How a nanobody's side chains meet one face of a dehydrogenase

The target is cis-2,3-dihydrobiphenyl-2,3-diol dehydrogenase, shown here as a sequence that may be one domain of it: MNNGPLNGAVVAVAGAAGPAGRAALLRLAEAGAVVVGADADPERLAEAVDAARYAHGGATVTGDTVDLLDLQATRDWAERTQKEFGRIDGLVHLVGGWRGSASFPETDLADWDLLEKLLIKTVQHTSLAFHDGLLRSDRGRFVLVSQSGAHKPTANNAAYNAGKAAAEAWTLALGDAFRKAGGEDGPQAAAAILVIKALVHDAMRAERPNAKFAGFTDVTELADAIAGVWDKPAQEVNGQRLWLTPKP

The binder is a nanobody, and this is the first parent sequence: QVQLVESGGGLVQAGDSLTLSCAASGRTISNYDLGWFRQHPGKEREFVASIEAGSGNTYYADSVKGRFTISRDDVKNMVYLQMNSLKPEDTAVYYCAAKVANPEFTGLEYYRYWGQGTQVTVSS

Predicted structure:
């Protein structure tokens, strides 16, 4: 495994306690990064951090309990990370959620209120809070995970599709800011979007051993793709959608 | 909104059978994936069984395969869990749960509607 490419990098993971977050912590630690996880649930976060430390005994993996819906708390997290480790080289956004409806007219706007926070506000807060640190890095990366329905919305997923589409637009605007800051030399920082159909992880496979999960991305494959965002020059990934599933 | 009420729990002996029922109201369940989950003392909720809307495909945790059967009756707005050959390790609070049918979002985290639970106790 290619554990040297991120030696000396400091990578923050938002939404670290979930299955994708846990996979990302493990994979980034394996690549040599200092990894800083954030999640709202302190017990689940501690479990995720401990697992990554156990798997990679020389790695630096830490956790911060952060309410990412609080902009100031998110800014404070970025500041603590900068002070403690001296640099910020990544923000990997893995905060997610899904709500659907049985039909378009039954769309519940309370679901939209929730998804706007989880899918949009947390992207806004993390991108704003980490912008300057990522730009100071010679290889800063902001990584969004989006979903194919942002590009082919369906009646039963209106709020979810809209939230992901908004998050993509916001992330592309950050990418344009990085392009401008790089001037004629090109960007050193990049905002990249990884597009999946859906995730699969071990618990899901155990629940459905005969399912094929066609087009799904395993959380370990997602983690590999996340680490791979640093394998290419910023110019190649900034403002790009990197599809982990066939385009619709 | 979907409201779910479990019934049929109780105290039984190892080897016994028990049927759990879950009555749904507020919406018909025809467009919902349905599941049974359980929570052992001091543990997180775990998957037991699920049944898809439309297709009727069923899925079971390894620990219950061959012993438990999930079924649904969309006309009566009911979901059932037939539990055979019960073991002491099946002792838990059992929850009926529902989520809007979707093949891409299948995990526990996507079940929005939950019953209050029914206790099943299996003595040796």

Every structure and outcome below is computed, not measured, so whether any of these designs really binds is unknown. Residues are numbered sequentially along each chain.

In CDR3 of the nanobody, Glu104 hydrogen-bonds to the target's Gln147 and packs against Lys197, Ala198 and Phe216, while Glu109 only grazes His201. What happens with Glu104Phe and Glu109Ser together? The candidate ranks about the same, and the parent sequence stays. Phe104 gives up the hydrogen bond but still covers Lys197, Ala198 and Phe216; its aromatic bulk probably compensates. Ser109 has no steady contact.

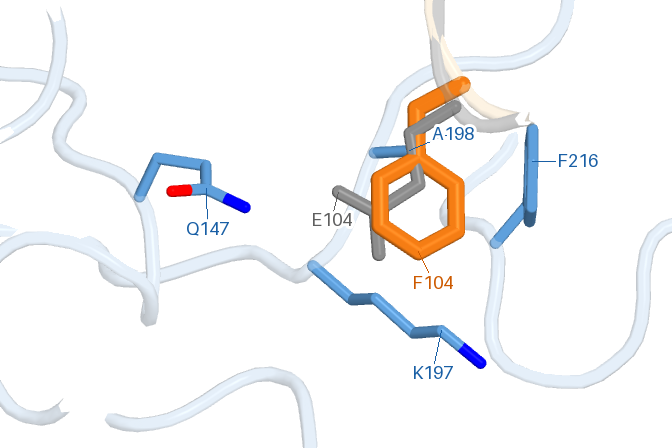
Glu104Phe beside target residues Gln147, Lys197, Ala198 and Phe216, with the old side chain in gray, the new one in orange and the target's residues in blue. The close-ups each come from a single predicted structure, whose polar contacts are dashed; the text follows the consensus of the predictions, so the two can differ.

Phe105, also in CDR3, lies against the target's Trp98 and Tyr160. Arg27, in CDR1, makes only slight contact with Glu106. How does the pair Arg27Gly and Phe105His fare? It ranks far worse and is dropped. The model no longer settles on a placement, so there are no new contacts to read. His is smaller and more polar than Phe, which may suit two aromatic neighbors less well, though the pair doesn't separate the two effects.

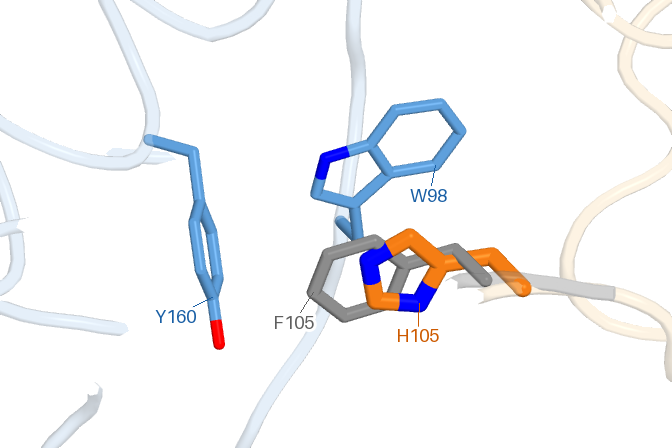
Phe105His beside target residues Trp98 and Tyr160.

Would a smaller, still greasy residue serve at 105? Here Phe105Val comes with Thr106Ser, at a position where Thr packs on the target's Arg208. This candidate ranks worse, and the parent sequence is kept. Val105 still meets Trp98 but loses Tyr160, while Ser106 turns to Met204 and hydrogen-bonds to Glu207. The lost aromatic surface is a likely cause, and the new hydrogen bond doesn't make up for it.

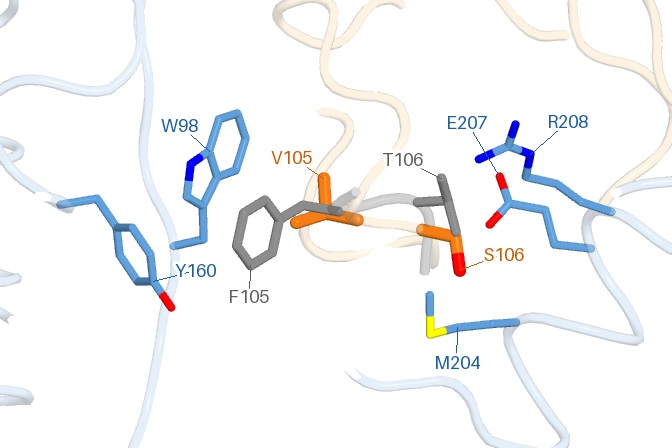
Phe105Val and Thr106Ser beside target residues Trp98, Tyr160, Met204, Glu207 and Arg208.

Leu is larger than Val. Does Phe105Leu do better when it arrives with Tyr110Asp, which replaces another CDR3 aromatic resting on the target's Trp98? Predicted affinity is far lower, and neither substitution is carried forward. No reliable placement emerges. Together the two changes remove both aromatic rings from Trp98, one of them in favor of a negative charge, which plausibly weakens this patch.

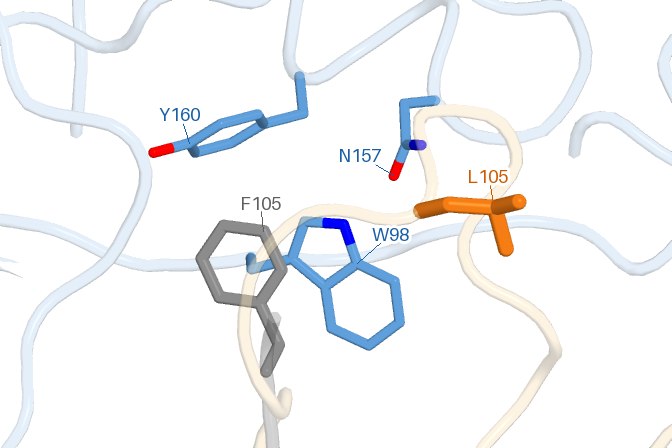
Phe105Leu, laid onto the earlier design's pose, beside target residues Trp98, Asn157 and Tyr160.

Val100 sits in CDR3 against the target's Gly100 and Ser101. What follows from Val100Gln combined with Glu104Tyr, at the site that bonds to Gln147 and packs on Lys197, Ala198 and Phe216? The candidate ranks about level with the parent sequence, which remains in place. Gln100 reaches Trp98, Ser101 and Ala102, and Tyr104 keeps all three packing partners without the hydrogen bond. As with Phe, a large aromatic side chain appears to be an adequate stand-in for Glu104.

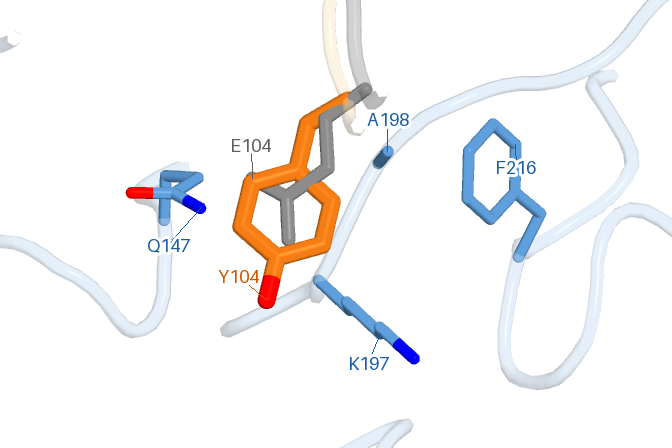
Glu104Tyr beside target residues Gln147, Lys197, Ala198 and Phe216.

Asn102 packs on the target's Trp98 and hydrogen-bonds to Asn157; Thr106 packs on Arg208; Gly107 just brushes Glu207. Can this stretch of CDR3 take Asn102Tyr, Thr106Val and Gly107Phe at once? The candidate ranks far worse, and the parent sequence stands. The model finds no trustworthy placement. Tyr and Phe are much bulkier than Asn and Gly, so crowding is a reasonable guess, but the three effects can't be told apart.

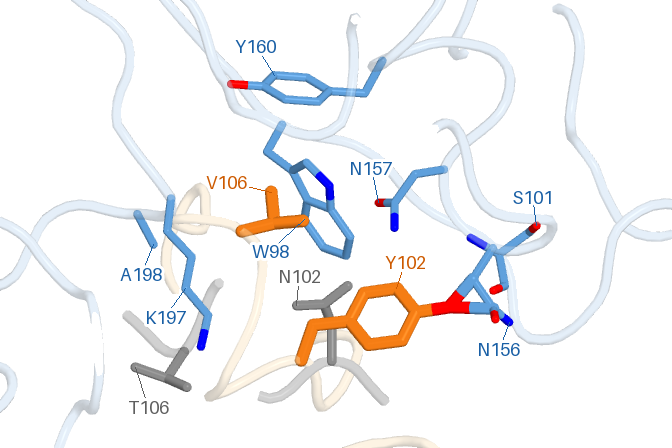
Asn102Tyr and Thr106Val beside target residues Trp98, Ser101, Asn156, Asn157, Tyr160, Lys197 and Ala198.

Suppose Thr106, on the target's Arg208, becomes Ile, while Leu34, a CDR1 residue with no steady target contact, becomes Met. Do Leu34Met and Thr106Ile help? Yes: the candidate ranks better, and both substitutions enter the new parent sequence. Ile106 still packs on Arg208. It offers more nonpolar surface than Thr, a likely benefit, although Leu34Met came with it and may contribute.

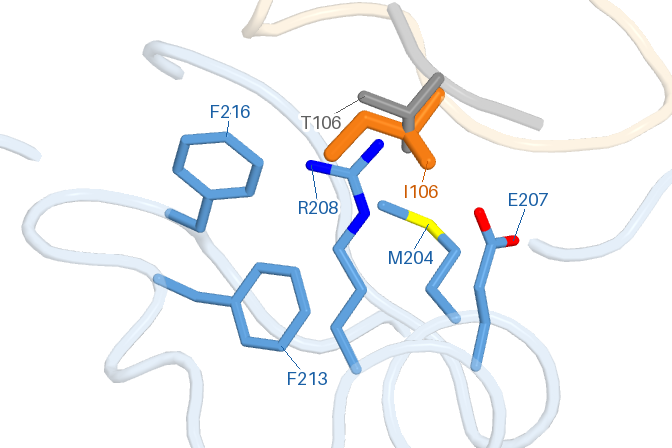
Thr106Ile beside target residues Met204, Glu207, Arg208, Phe213 and Phe216.

Next come Arg27Met, in CDR1 with no steady contact in this parent sequence, and Val100Leu, where Val meets the target's Gly100 and Ser101. Is the longer side chain at 100 welcome? Predicted affinity is higher, and the pair is carried forward. Leu100 keeps both partners and adds Trp98, so its extra nonpolar reach may help. The binder's Lys99 now lies near Arg208, a like-charge approach that doesn't cancel the gain.

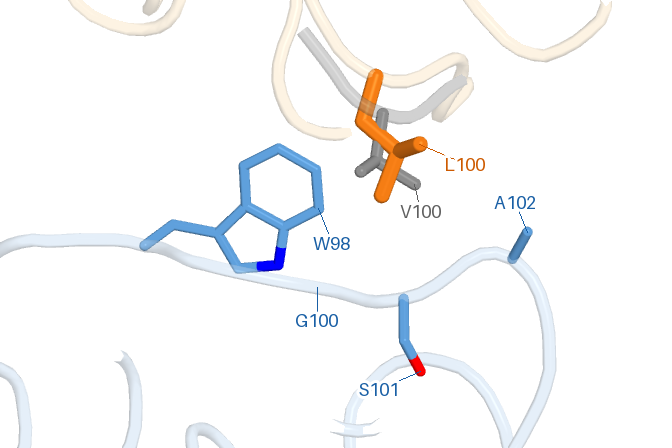
Val100Leu beside target residues Trp98, Gly100, Ser101 and Ala102.

Ile106 now packs on the target's Met204, Arg208, Phe213 and Phe216. Arg112, late in CDR3, forms a salt bridge with Asp111 but also lies against Arg99, a like charge. What do Ile106Arg and Arg112Ala do? The candidate ranks far worse and is set aside, with no clear placement. Putting a positive charge near Arg208 and among nonpolar residues is a likely problem, while Ala112 can't form the salt bridge; the share of each is unknown.

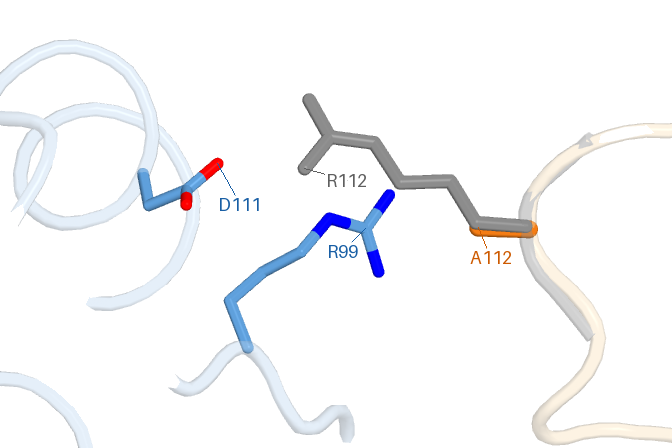
Arg112Ala, laid onto the earlier design's pose, beside target residues Arg99 and Asp111.

In CDR2, Tyr59 packs on the target's Glu207 and Arg208. In CDR3, Gly107 grazes Met204 and Tyr111 has no steady contact. Are Tyr59Asn, Gly107Leu and Tyr111Leu tolerated together? They are not: the ranking is far worse, and the parent sequence is unchanged. Again the placement is uncertain. Asn lacks the broad ring of Tyr, and Leu is far larger than Gly, so either could contribute.

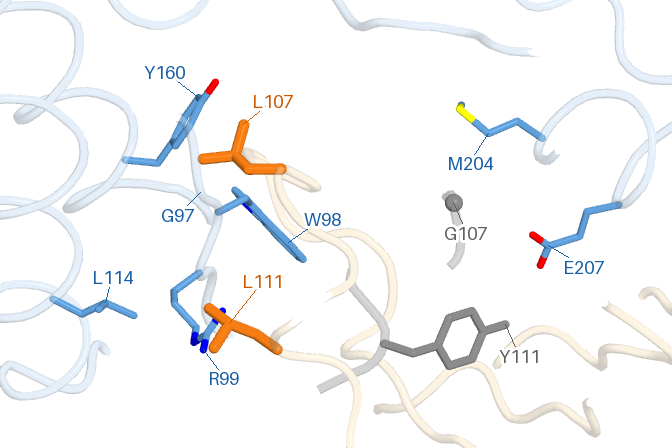
Gly107Leu and Tyr111Leu, laid onto the earlier design's pose, beside target residues Gly97, Trp98, Arg99, Leu114, Tyr160, Met204 and Glu207.

A gentler test of Tyr59 is Tyr59His, joined by Ser50Ala, where Ser barely meets the target's Glu207, and Asn102Ala, where Asn packs on Trp98. Does this trio hold up? It ranks worse, and none of it is kept. His59 packs on and hydrogen-bonds to Arg208 but loses Glu207; Ala102 still touches Trp98, and Ala50 slightly meets Arg208. Smaller side chains at all three positions probably leave less contact surface.

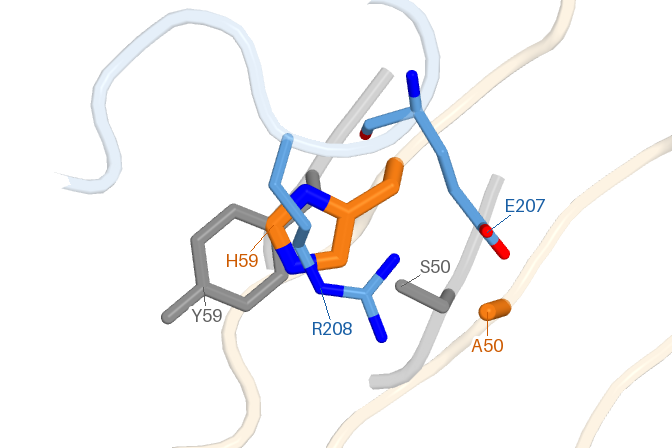
Tyr59His and Ser50Ala beside target residues Glu207 and Arg208.

How does Ile106Arg behave beside Leu100Phe? Ile106 packs on the target's Met204, Arg208, Phe213 and Phe216, and Leu100 on Trp98, Gly100 and Ser101. The candidate ranks far worse, so the parent sequence holds, and no dependable placement results. Arg106 has now fared badly in two different pairings, in keeping with a charge mismatch near Arg208, though Phe100 may share the blame.

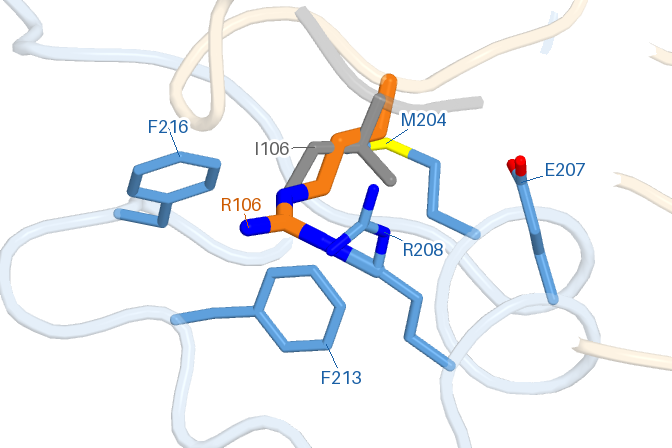
Ile106Arg beside target residues Met204, Glu207, Arg208, Phe213 and Phe216.

Glu52, in CDR2, forms a salt bridge with the target's Arg208. What if Glu52Asn removes its charge while Leu100His alters the contact with Trp98, Gly100 and Ser101, and Tyr111Gly changes a residue with no steady contact? Predicted affinity is far lower, and all three are discarded. The model can't place this candidate with confidence. Neutral Asn can't form the salt bridge, a plausible cost, but the trio doesn't isolate it.

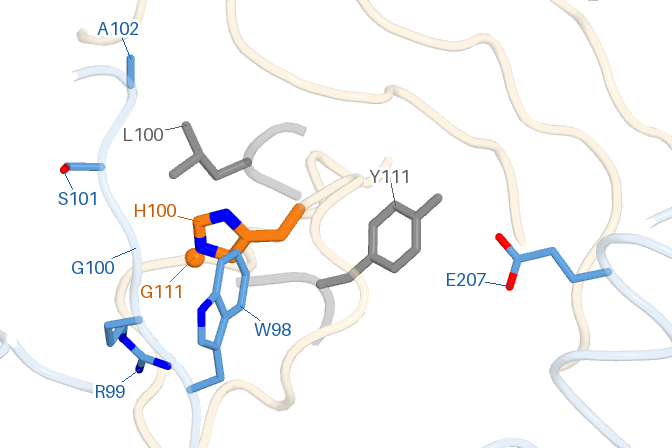
Leu100His and Tyr111Gly, laid onto the earlier design's pose, beside target residues Trp98, Arg99, Gly100, Ser101, Ala102 and Glu207.

Now Arg112 changes again, to Tyr. It packs on the target's Arg99 despite the like charge and bridges to Asp111. With Arg112Tyr come Leu100Val, at the contact with Trp98, Gly100 and Ser101, and Ser30Ile, in CDR1 away from any steady contact. Where does this leave the design? It ranks better, and all three substitutions are adopted. Tyr112 packs on Trp98 and Arg99, Val100 keeps Gly100 and Ser101, and the unchanged framework Glu44 gains a salt bridge with Arg22. Replacing a repelling charge with an aromatic ring is a likely advantage, though not an isolated one.

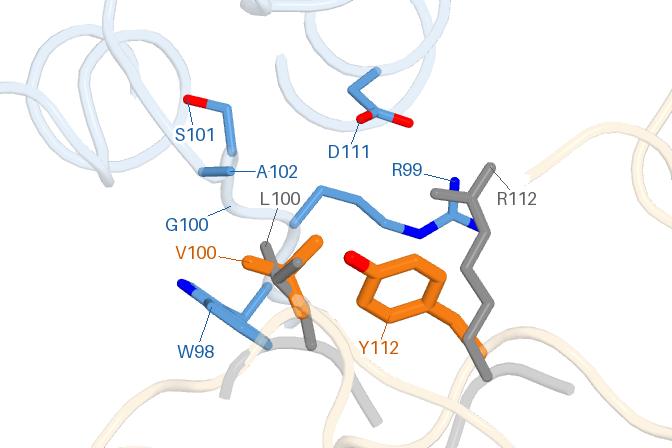
Leu100Val and Arg112Tyr beside target residues Trp98, Arg99, Gly100, Ser101, Ala102 and Asp111.

Does restoring the charge with Tyr112Arg work if Glu104Asp and Glu109Ser come too? In this parent sequence Tyr112 packs on the target's Trp98 and Arg99, Glu104 bonds to Gln147 and packs on Lys197, Ala198 and Phe216, and Glu109 hydrogen-bonds to His201. The candidate ranks far worse and goes no further. Arg112 bridges to Asp108 and Asp111 but again sits by Arg99. Asp104 gains a salt bridge with Lys197 yet loses Gln147 and Phe216, perhaps because it is shorter; Ser109 holds nothing steadily. New salt bridges evidently don't offset the combined losses.

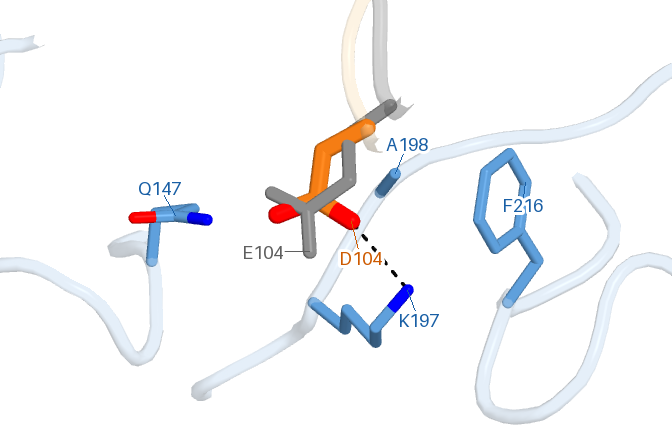
Glu104Asp beside target residues Gln147, Lys197, Ala198 and Phe216.

Could a nonpolar residue without a ring replace Tyr112, which packs on the target's Trp98 and Arg99? Tyr112Val is paired with Glu52Trp, at the salt bridge to Arg208. The result ranks far worse, and the parent sequence survives. No placement is convincing. Val offers less surface than Tyr, and Trp has no charge to pair with Arg208; both are plausible faults.

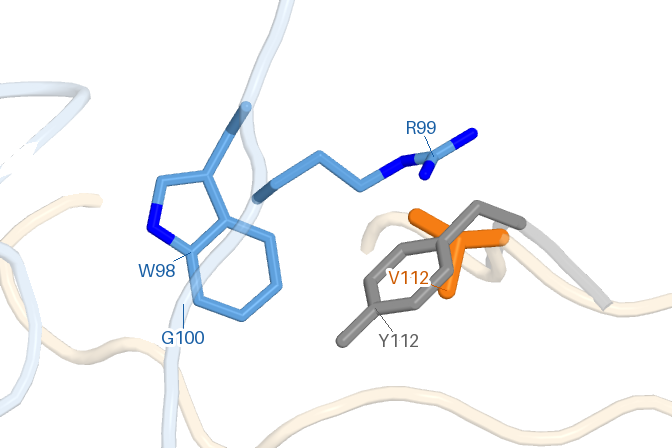
Tyr112Val, laid onto the earlier design's pose, beside target residues Trp98, Arg99 and Gly100.

Consider Val100Ile, at the contact with the target's Gly100 and Ser101, alongside Ile106Pro, where Ile packs on Arg208. Does the pair improve matters? Predicted affinity is far lower, and neither change is retained. Ile100 adds Trp98 to its partners, but Pro106 touches Phe216 instead of Arg208, the whole pose shifts, and Glu44 loses its salt bridge with Arg22. Pro is smaller than Ile and may fill this site poorly.

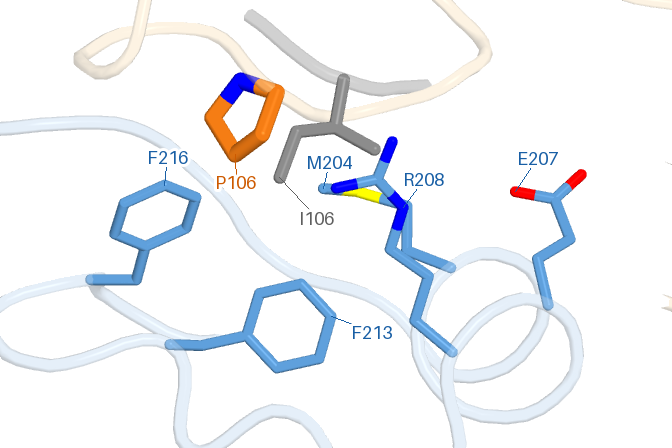
Ile106Pro beside target residues Met204, Glu207, Arg208, Phe213 and Phe216.

The overall best is therefore the parent sequence that took in Ser30Ile, Leu100Val and Arg112Tyr. It ranks far better than the starting nanobody, from which it differs by Arg27Met, Ser30Ile, Leu34Met, Thr106Ile and Arg112Tyr; position 100 is Val once more. Its sequence: QVQLVESGGGLVQAGDSLTLSCAASGMTIINYDMGWFRQHPGKEREFVASIEAGSGNTYYADSVKGRFTISRDDVKNMVYLQMNSLKPEDTAVYYCAAKVANPEFIGLEYYYYWGQGTQVTVSS

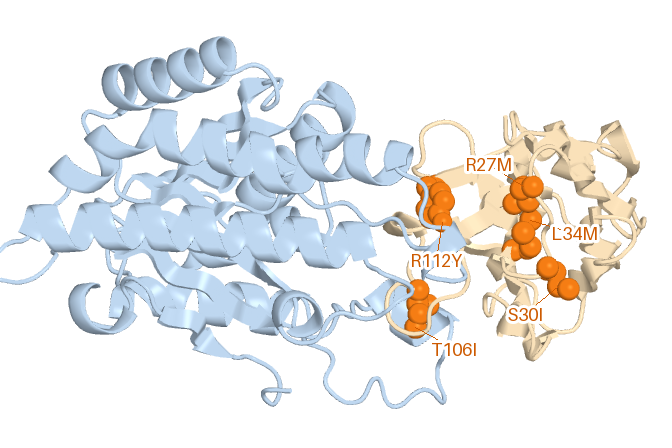
The whole final complex, with the target in pale blue, the binder in pale orange and the side chains that differ from the start as orange spheres.

What does this target want from a binder? The predictions favor a CDR3 rich in aromatic and nonpolar side chains. Around the target's Trp98, they favor Phe at 105, where His, Val and Leu all appear in lower-ranked candidates, and Tyr at 112, where Arg, Ala and Val do. Tyr110 belongs to the same patch, though its one replacement, Asp, was never tested alone. Near Met204, Arg208, Phe213 and Phe216, position 106 favors Ile; Arg and Pro look like choices to avoid, while Val was tried only in crowded company. Position 104 favors a side chain large enough to reach Phe216, whether Glu, Phe or Tyr. Position 100 accepts Val or Leu, and Gln costs little.

In CDR2, the predictions favor keeping Glu52 opposite Arg208 and the broad ring of Tyr59 beside it. In CDR3, they favor leaving Asn102 and Gly107 alone. Each of these four rests on candidates with several substitutions, so the evidence is suggestive only. The same caution covers the gains at 27, 30 and 34, where no steady contact explains a benefit. More generally, added positive charge near Arg99 or Arg208 looks risky, and a new salt bridge or hydrogen bond is no substitute for lost packing.